The target is a Bet v I/major latex protein domain-containing protein from the poppy subfamily, Papaveroideae, and the sequence used here may be just one domain of it. Its binding site combines a largely hydrophobic helix and loop with strands carrying both greasy and charged side chains.

Target sequence: MRYELINEMRVNASASDIWAVYSSHDLPKLVVRLLPSAIESIDYIEGNGGVGSILRLVFPPGSVPLTYKEKFITIDHRRRLKEVLMIEGGFLAMGVTFCMDSFRIIDNSCIIRSI

The binder is a nanobody, which starts as: QVQLQESGGGLVQAGGSLRLSCAASGGTDDIDVMAWFRQAPGKAREFAAGIKLRGGKTDYEDSVKGRFTISRDNAKNTMYLQMNSLKPEDTAVYYCAAIDERQVFPPSFLPLLDYWGKGTQVTVSS

Here is the predicted structure of the unmutated complex.
Amino acid sequence: MRYELINEMRVNASASDIWAVYSSHDLPKLVVRLLPSAIESIDYIEGNGGVGSILRLVFPPGSVPLTYKEKFITIDHRRRLKEVLMIEGGFLAMGVTFCMDSFRIIDNSCIIRSI
Amino acid sequence: QVQLQESGGGLVQAGGSLRLSCAASGGTDDIDVMAWFRQAPGKAREFAAGIKLRGGKTDYEDSVKGRFTISRDNAKNTMYLQMNSLKPEDTAVYYCAAIDERQVFPPSFLPLLDYWGKGTQVTVSS
């Protein structure tokens, strides 16, 4: 059985400016700085932010999931599309067989979608 | 809807000081973090300083640490950035941003940066 969760929002900034932030090598550091109650740490295990990079995410004590690794599968600057695959831990340790997060920025309204 | 308005930018000589203000209005009860970003010509917006509204914990980008001080006035819903010992490389448009951590959804923990000000120009001349 396959499930999709789609979130859309409008952002008061240009699509190029938002994409530059979200495609940056420094995004993990920024996320931890902006979400200090939701995330304990995000570290590169492999790579420097390009396709094939692997990150470890750790969440505050008591969280579900507590930790997982993810891999950057797609970074498409023309479509402003980033796809990230959970490869270890997290929901995979709880019986999920596949979990991918898809992030896309669409011009004029900066709609951000997560699947 | 949260609205953010920056003020206090201007032209200053190197070594000078400026204080930026960010007034927040409309629906501010759910905001957890406020931050300053800056965007130099031809560059992406970059984090400069942030403050957690509960507890007041601050964070700074290394390039401004020791020179910039972020603070807030809870009674006025206003955040400040005191900028001292300014350098030409601090020249940028400075943006106020607000984050509601409850809008972040697993497995994507991308920040929801839907609350930005219009920006205020800071120019540091040598």

Residues are numbered sequentially along each chain, not by an antibody scheme. All structures and outcomes here come from computation, with nothing measured at the bench. Each round makes swaps in the working design, the best nanobody so far.

What does I99S/P111M do in the binder's CDR3 loop? I99 rests on target L34, while P111 touches target V31 and L34 and hydrogen-bonds through its backbone to Y22.

Prediction: The variant is less likely to bind, by the model. S99 keeps its contact, but M111 trades proline's partners for target M9, and binder E101 loses its hydrogen bonds to target S37. Removing the rigid proline may reshape the loop.

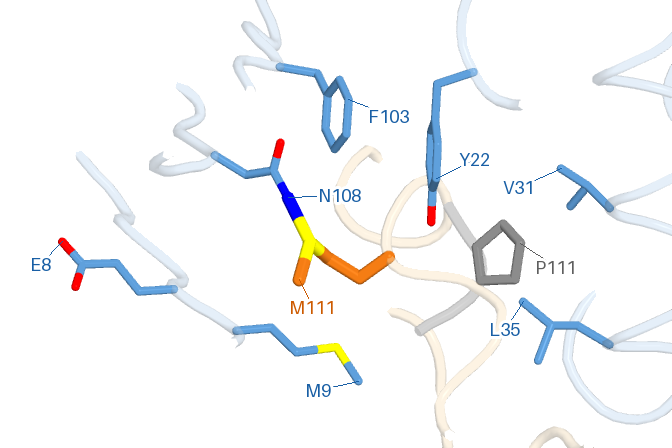
P111M near target M9, Y22 and V31, with the old side chain gray, the new one orange and target residues blue. The close-ups each come from a single predicted structure, whose polar contacts are dashed; the text follows the consensus of the predictions, so the two can differ.

How about K52Q/P106F? K52, in CDR2, hydrogen-bonds to target S37, and P106, in CDR3, has no steady partner.

Prediction: Binding is about as likely as before. Q52 moves against target P36, and F106 meets target L35, I39 and F59. The added packing may only offset the lost hydrogen bond, and neither swap is kept.

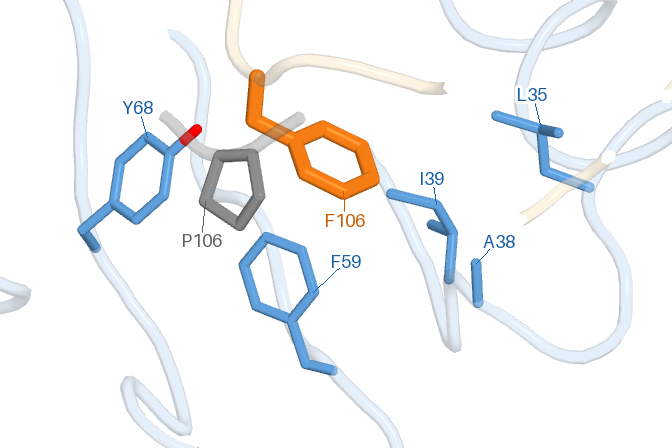
P106F beside target L35, I39 and F59.

What follows from D59N/F109L? D59, in CDR2, forms a salt bridge with target R33, and CDR3's F109 leans on target I39.

Prediction: The model finds binding less likely. N59 still touches target R33, but the salt bridges from binder positions 59 and 61 both vanish, and L109 finds no lasting contact. Lost charge pairing and shorter reach could each contribute.

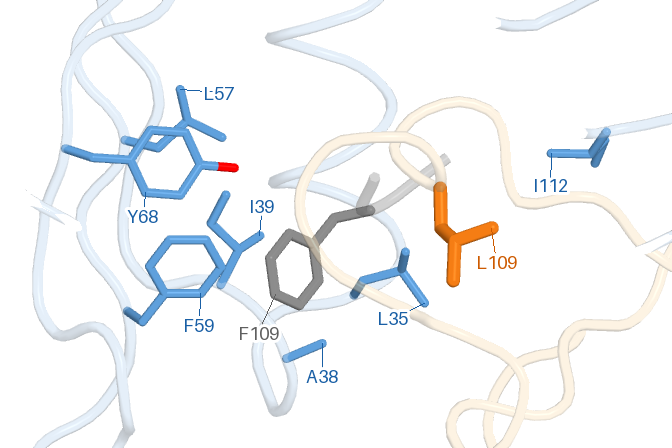
F109L near target I39, L57 and F59.

And I99W/L113I? I99 sits against target L34, while CDR3's L113 only grazes target V11, Y22 and L34.

Prediction: This pair is far less likely to bind. Both new residues touch target L34, and W99 hydrogen-bonds to its backbone, so the contacts do not explain the drop.

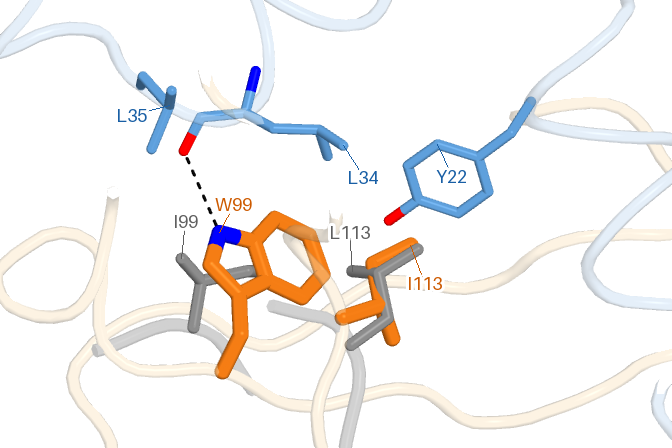
L113I and I99W with target Y22, L34 and L35.

What happens with F105Y/L110N/P111I, all in CDR3? F105 touches target N7, L110 lies against target Y22 and F103, and P111 engages target Y22, V31 and L34.

Prediction: Binding becomes less likely. Y105 has no steady partner, and I111 turns to target M9 and I112. N110 keeps target F103 and bonds through its backbone to Y22, but its polar side chain may suit these aromatic neighbors poorly.

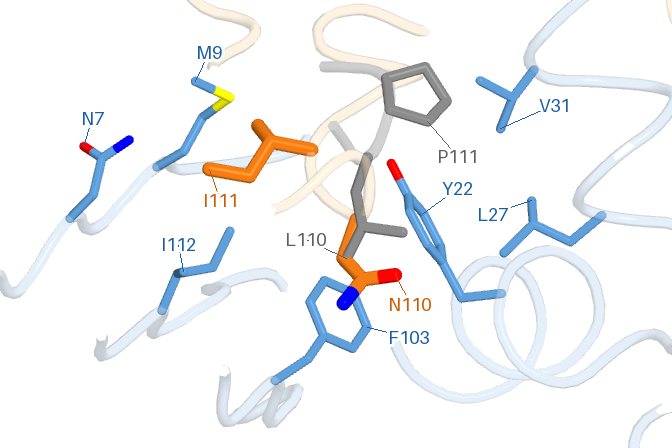
P111I and L110N among target M9, Y22 and F103.

What comes of trimming two side chains with I99V/L112A? I99 contacts target L34, and CDR3's L112 contacts target M9.

Prediction: By the model, this version is more likely to bind, and it becomes the working design. V99 and A112 keep the same partners, so the contacts offer no explanation, though smaller residues might ease crowding.

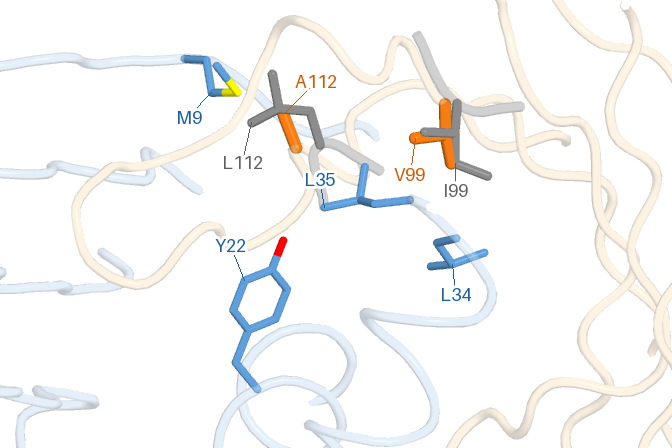
L112A and I99V near target M9 and L34.

Where does K52Q/P111F/D114F lead? K52 bonds to target S37, P111 engages target Y22, V31, L34 and L35, and CDR3's D114 lies on target M9.

Prediction: The nanobody is more likely to bind, and all three swaps join the working design. The pose shifts, placing F111 against target L27, K82, V84, D101, S102 and F103. F114 covers target L34, and Q52 touches target P36 while bonding to S37. Burying two aromatic rings plausibly outweighs a lost salt bridge between binder R45 and target D17, although no single swap can take the credit.

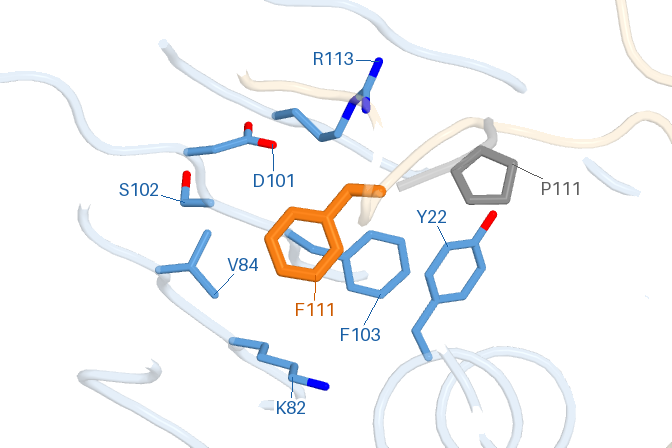
P111F, with the old binder laid onto the new pose, near target K82, V84 and F103.

What do the hydroxyl groups of V33T/F109Y bring? V33, in CDR1, touches target L34 and P36, and F109 now meets target I39 and F59.

Prediction: The chance of binding hardly moves, so the working design stands. Y109 keeps the same partners. T33 bonds to the backbone of target L34 while binder Q52 loses its bond to target S37, perhaps an even trade.

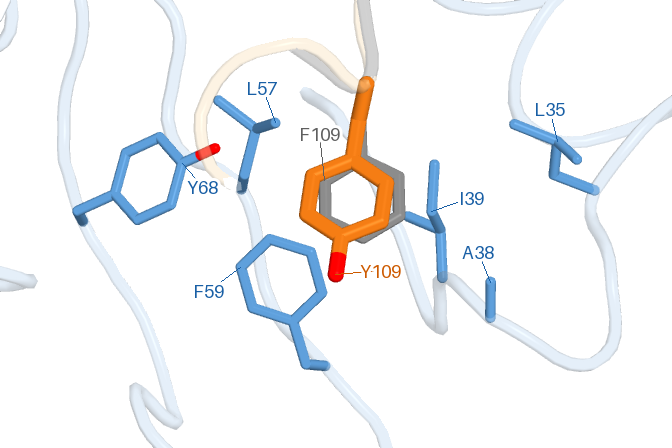
F109Y beside target I39 and F59.

How does F111L/L113R/F114A fare? F111 sits among target L27, V84, F103 and their neighbors, L113 touches target N7 and M9, and F114 covers target L34.

Prediction: It is much less likely to bind, by the model. The pose shifts and L111 moves to target I18, V21 and Y22. R113 retains only target M9, and A114 loses contact. Giving up both rings is a likely cause, though the new charge may also matter.

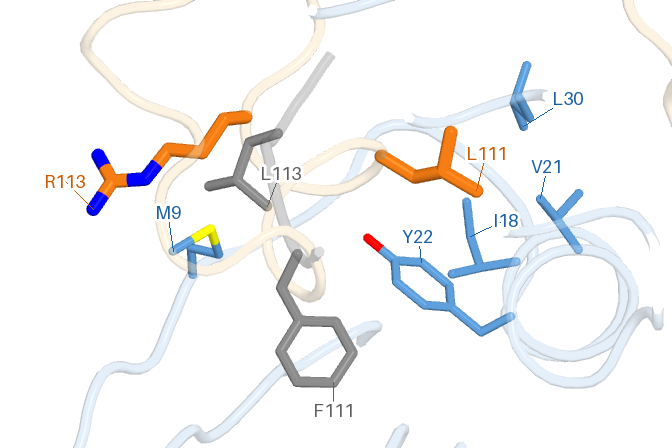
F111L and L113R, with the old binder laid onto the new pose, near target M9, V21 and Y22.

What about D59G/S108R/L113F? D59 pairs with target R33, CDR3's S108 brushes target D101, and L113 rests on target N7 and M9.

Prediction: Binding is far less likely, and the model cannot place the nanobody reliably. With no contacts to read, removing a salt bridge while adding bulk is only a possible explanation.

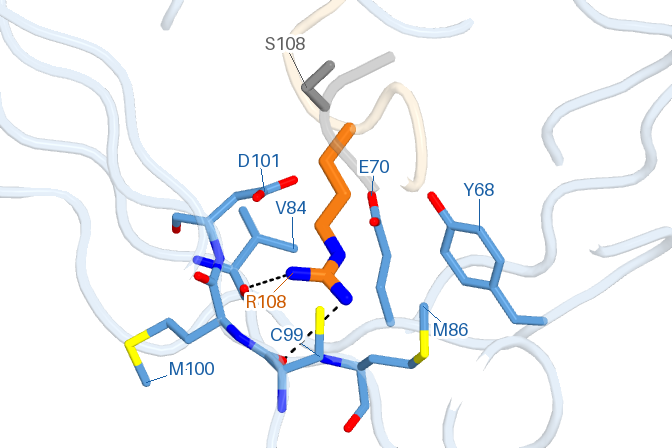
S108R with target Y68, E70 and D101.

Does V33T/F109Y/A112L change the picture? V33 touches target L34 and P36, F109 meets target I39 and F59, and A112's backbone bonds to target Y22.

Prediction: The variant is about as likely to bind and is not kept. L112 preserves the backbone bond and adds target L34 and L35, while binder F37 and V104 lose those respective contacts. Since V33T/F109Y alone is also neutral, leucine seems to add little here.

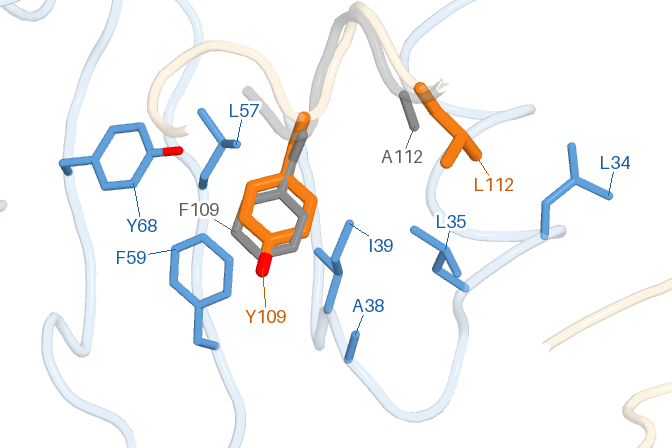
F109Y and A112L near target L34, L35 and F59.

What if the aromatic rings are redistributed by P106F/A112F/F114A? P106 lies against target P65 and F91, A112 bonds to target Y22, and F114 covers target L34.

Prediction: The model sees no real change in the likelihood of binding, and the working design stays. In a shifted pose, F106 meets target F59 and A114 meets target M9. F112 spreads across target Y22, L27, L30, V31, L34 and L35, possibly compensating for the ring removed at 114.

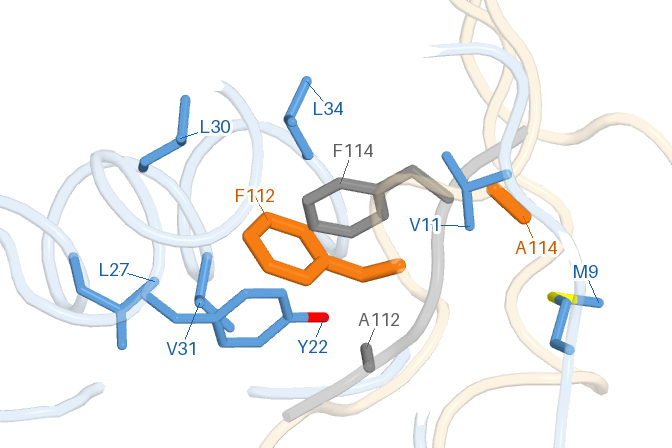
A112F and F114A among target M9, Y22, L30 and L34.

What is the effect of P106L/L113Y/Y115G? P106 touches target P65 and F91, L113 touches target N7 and M9, and CDR3's Y115 also lies on that methionine.

Prediction: The result is much less likely to bind. L106 moves to target C110, Y113 keeps only target M9, and G115 has no steady partner. Losing a proline and gaining a glycine may leave the loop too flexible.

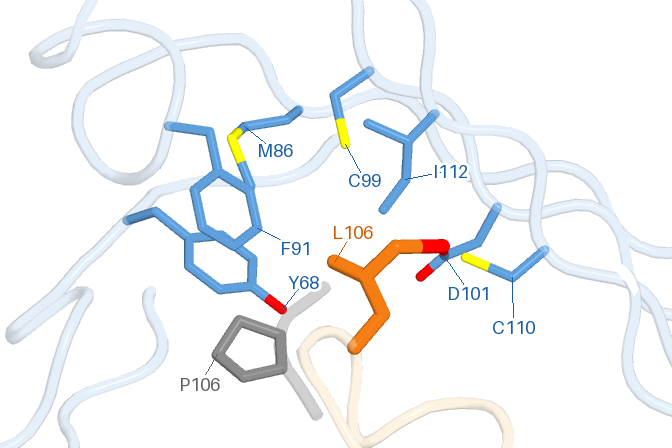
P106L near target F91, C99 and C110.

How does the interface respond to A35I/E101W/F114V? CDR1's A35 skims target L34, binder E101 touches target L35, and F114 lies on target L34.

Prediction: Binding becomes far less likely, with no dependable pose. The larger residues at binder positions 35 and 101 might disturb how CDR3 sits, but there are no contacts to confirm it.

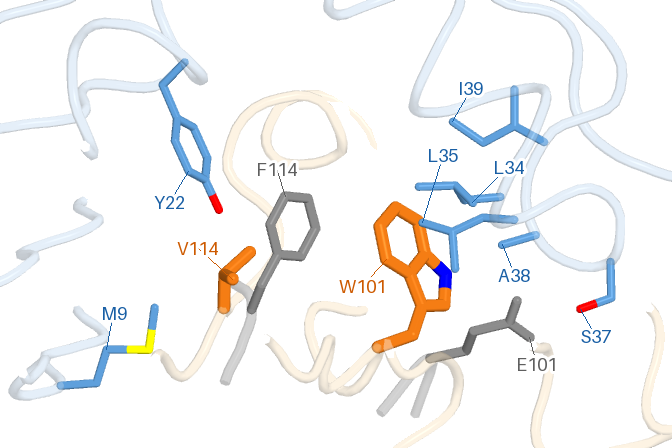
E101W and F114V with target L34, L35 and S37.

What does P106S/A112L do? P106 rests on target P65 and F91, and A112 bonds through its backbone to target Y22.

Prediction: By the model, this design is less likely to bind. S106 hydrogen-bonds to target D101, and L112 again adds target L34 and L35. Because A112L is tolerated alongside V33T/F109Y, suspicion falls on exchanging proline's nonpolar packing for a polar contact.

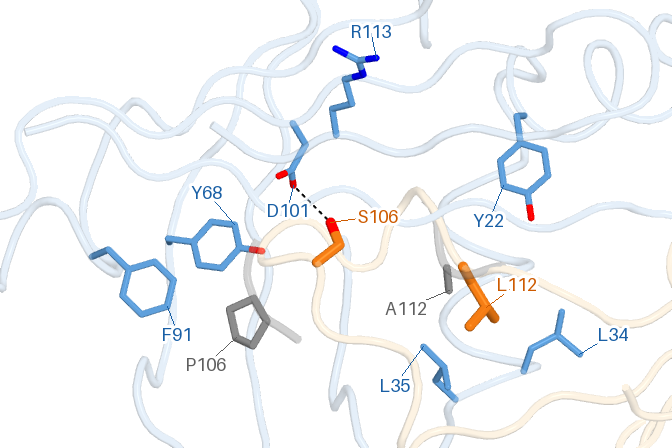
A112L and P106S near target Y22, L34, F91 and D101.

And E101D/P107D/A112S? Binder E101 contacts target L35, CDR3's P107 sits on target C99, and A112 bonds to target Y22.

Prediction: These swaps leave the nanobody far less likely to bind. The new residues at 101 and 112 make little contact. D107 hydrogen-bonds to target Y68 but lies close to the target's acidic E70 and D101, so charge repulsion probably contributes.

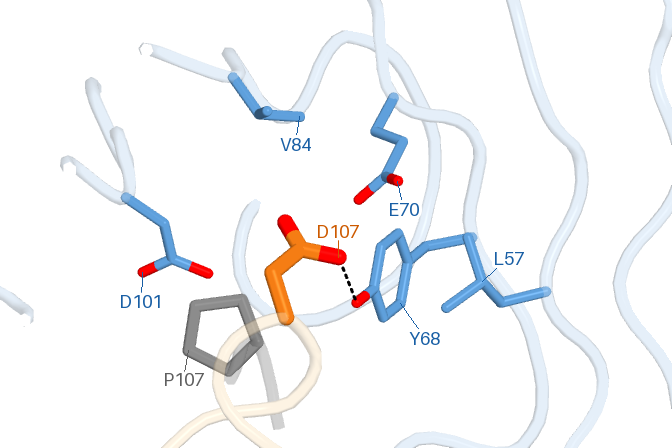
P107D, with the old binder laid onto the new pose, near target Y68, E70 and D101.

What comes of V33I/S108R? V33 touches target L34 and P36, while S108 only just reaches target D101.

Prediction: The model rates binding as less likely. R108 forms a salt bridge with target D101, but I33 loses target P36, and binder L110 and F111 both leave target L27. The new charge pair may not repay the disturbed packing.

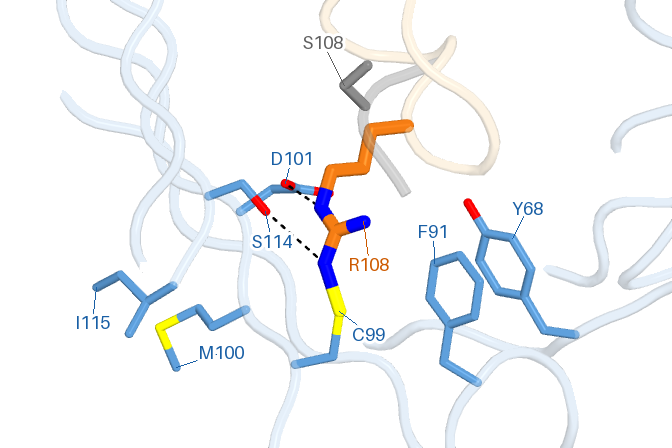
S108R beside target Y68, C99 and D101.

The best design overall carries K52Q/I99V/P111F/L112A/D114F. By the model, it is more likely to bind than the starting nanobody, and its interface is predicted with moderate confidence.

Final sequence: QVQLQESGGGLVQAGGSLRLSCAASGGTDDIDVMAWFRQAPGKAREFAAGIQLRGGKTDYEDSVKGRFTISRDNAKNTMYLQMNSLKPEDTAVYYCAAVDERQVFPPSFLFALFYWGKGTQVTVSS

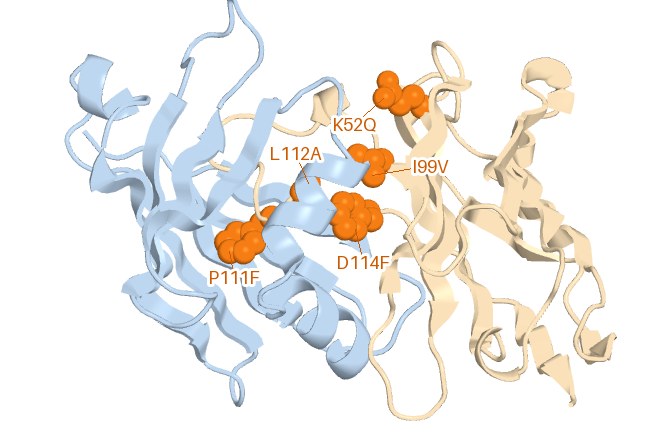
The final complex, with the target pale blue, the binder pale orange and side chains that differ from the start as orange spheres.

So what does this target want? The predictions favor a largely hydrophobic CDR3. Binder F111 reaches the target's strands around V84 and F103, L110 lies against target L27 and L55, and F114 covers target L34, a job that a ring at 112 may be able to take over. Binder position 109 accepts phenylalanine or tyrosine, prolines suit 106 and 107, and valine at 99 with alanine at 112 is a favored pair.

Outside that loop, the favored design rests framework residues F37 and F47 on target L30 and L34. It keeps acidic side chains at binder positions 59 and 61 for target R33, and a hydrogen-bonding glutamine at 52 for target S37.

Because the swaps come in groups, individual cautions are inferences. The predictions lean against an acid at binder position 107, arginine at 108, tryptophan at 99 or 101, small polar residues at 106 or 110, and removing the rings at 111 and 114 together.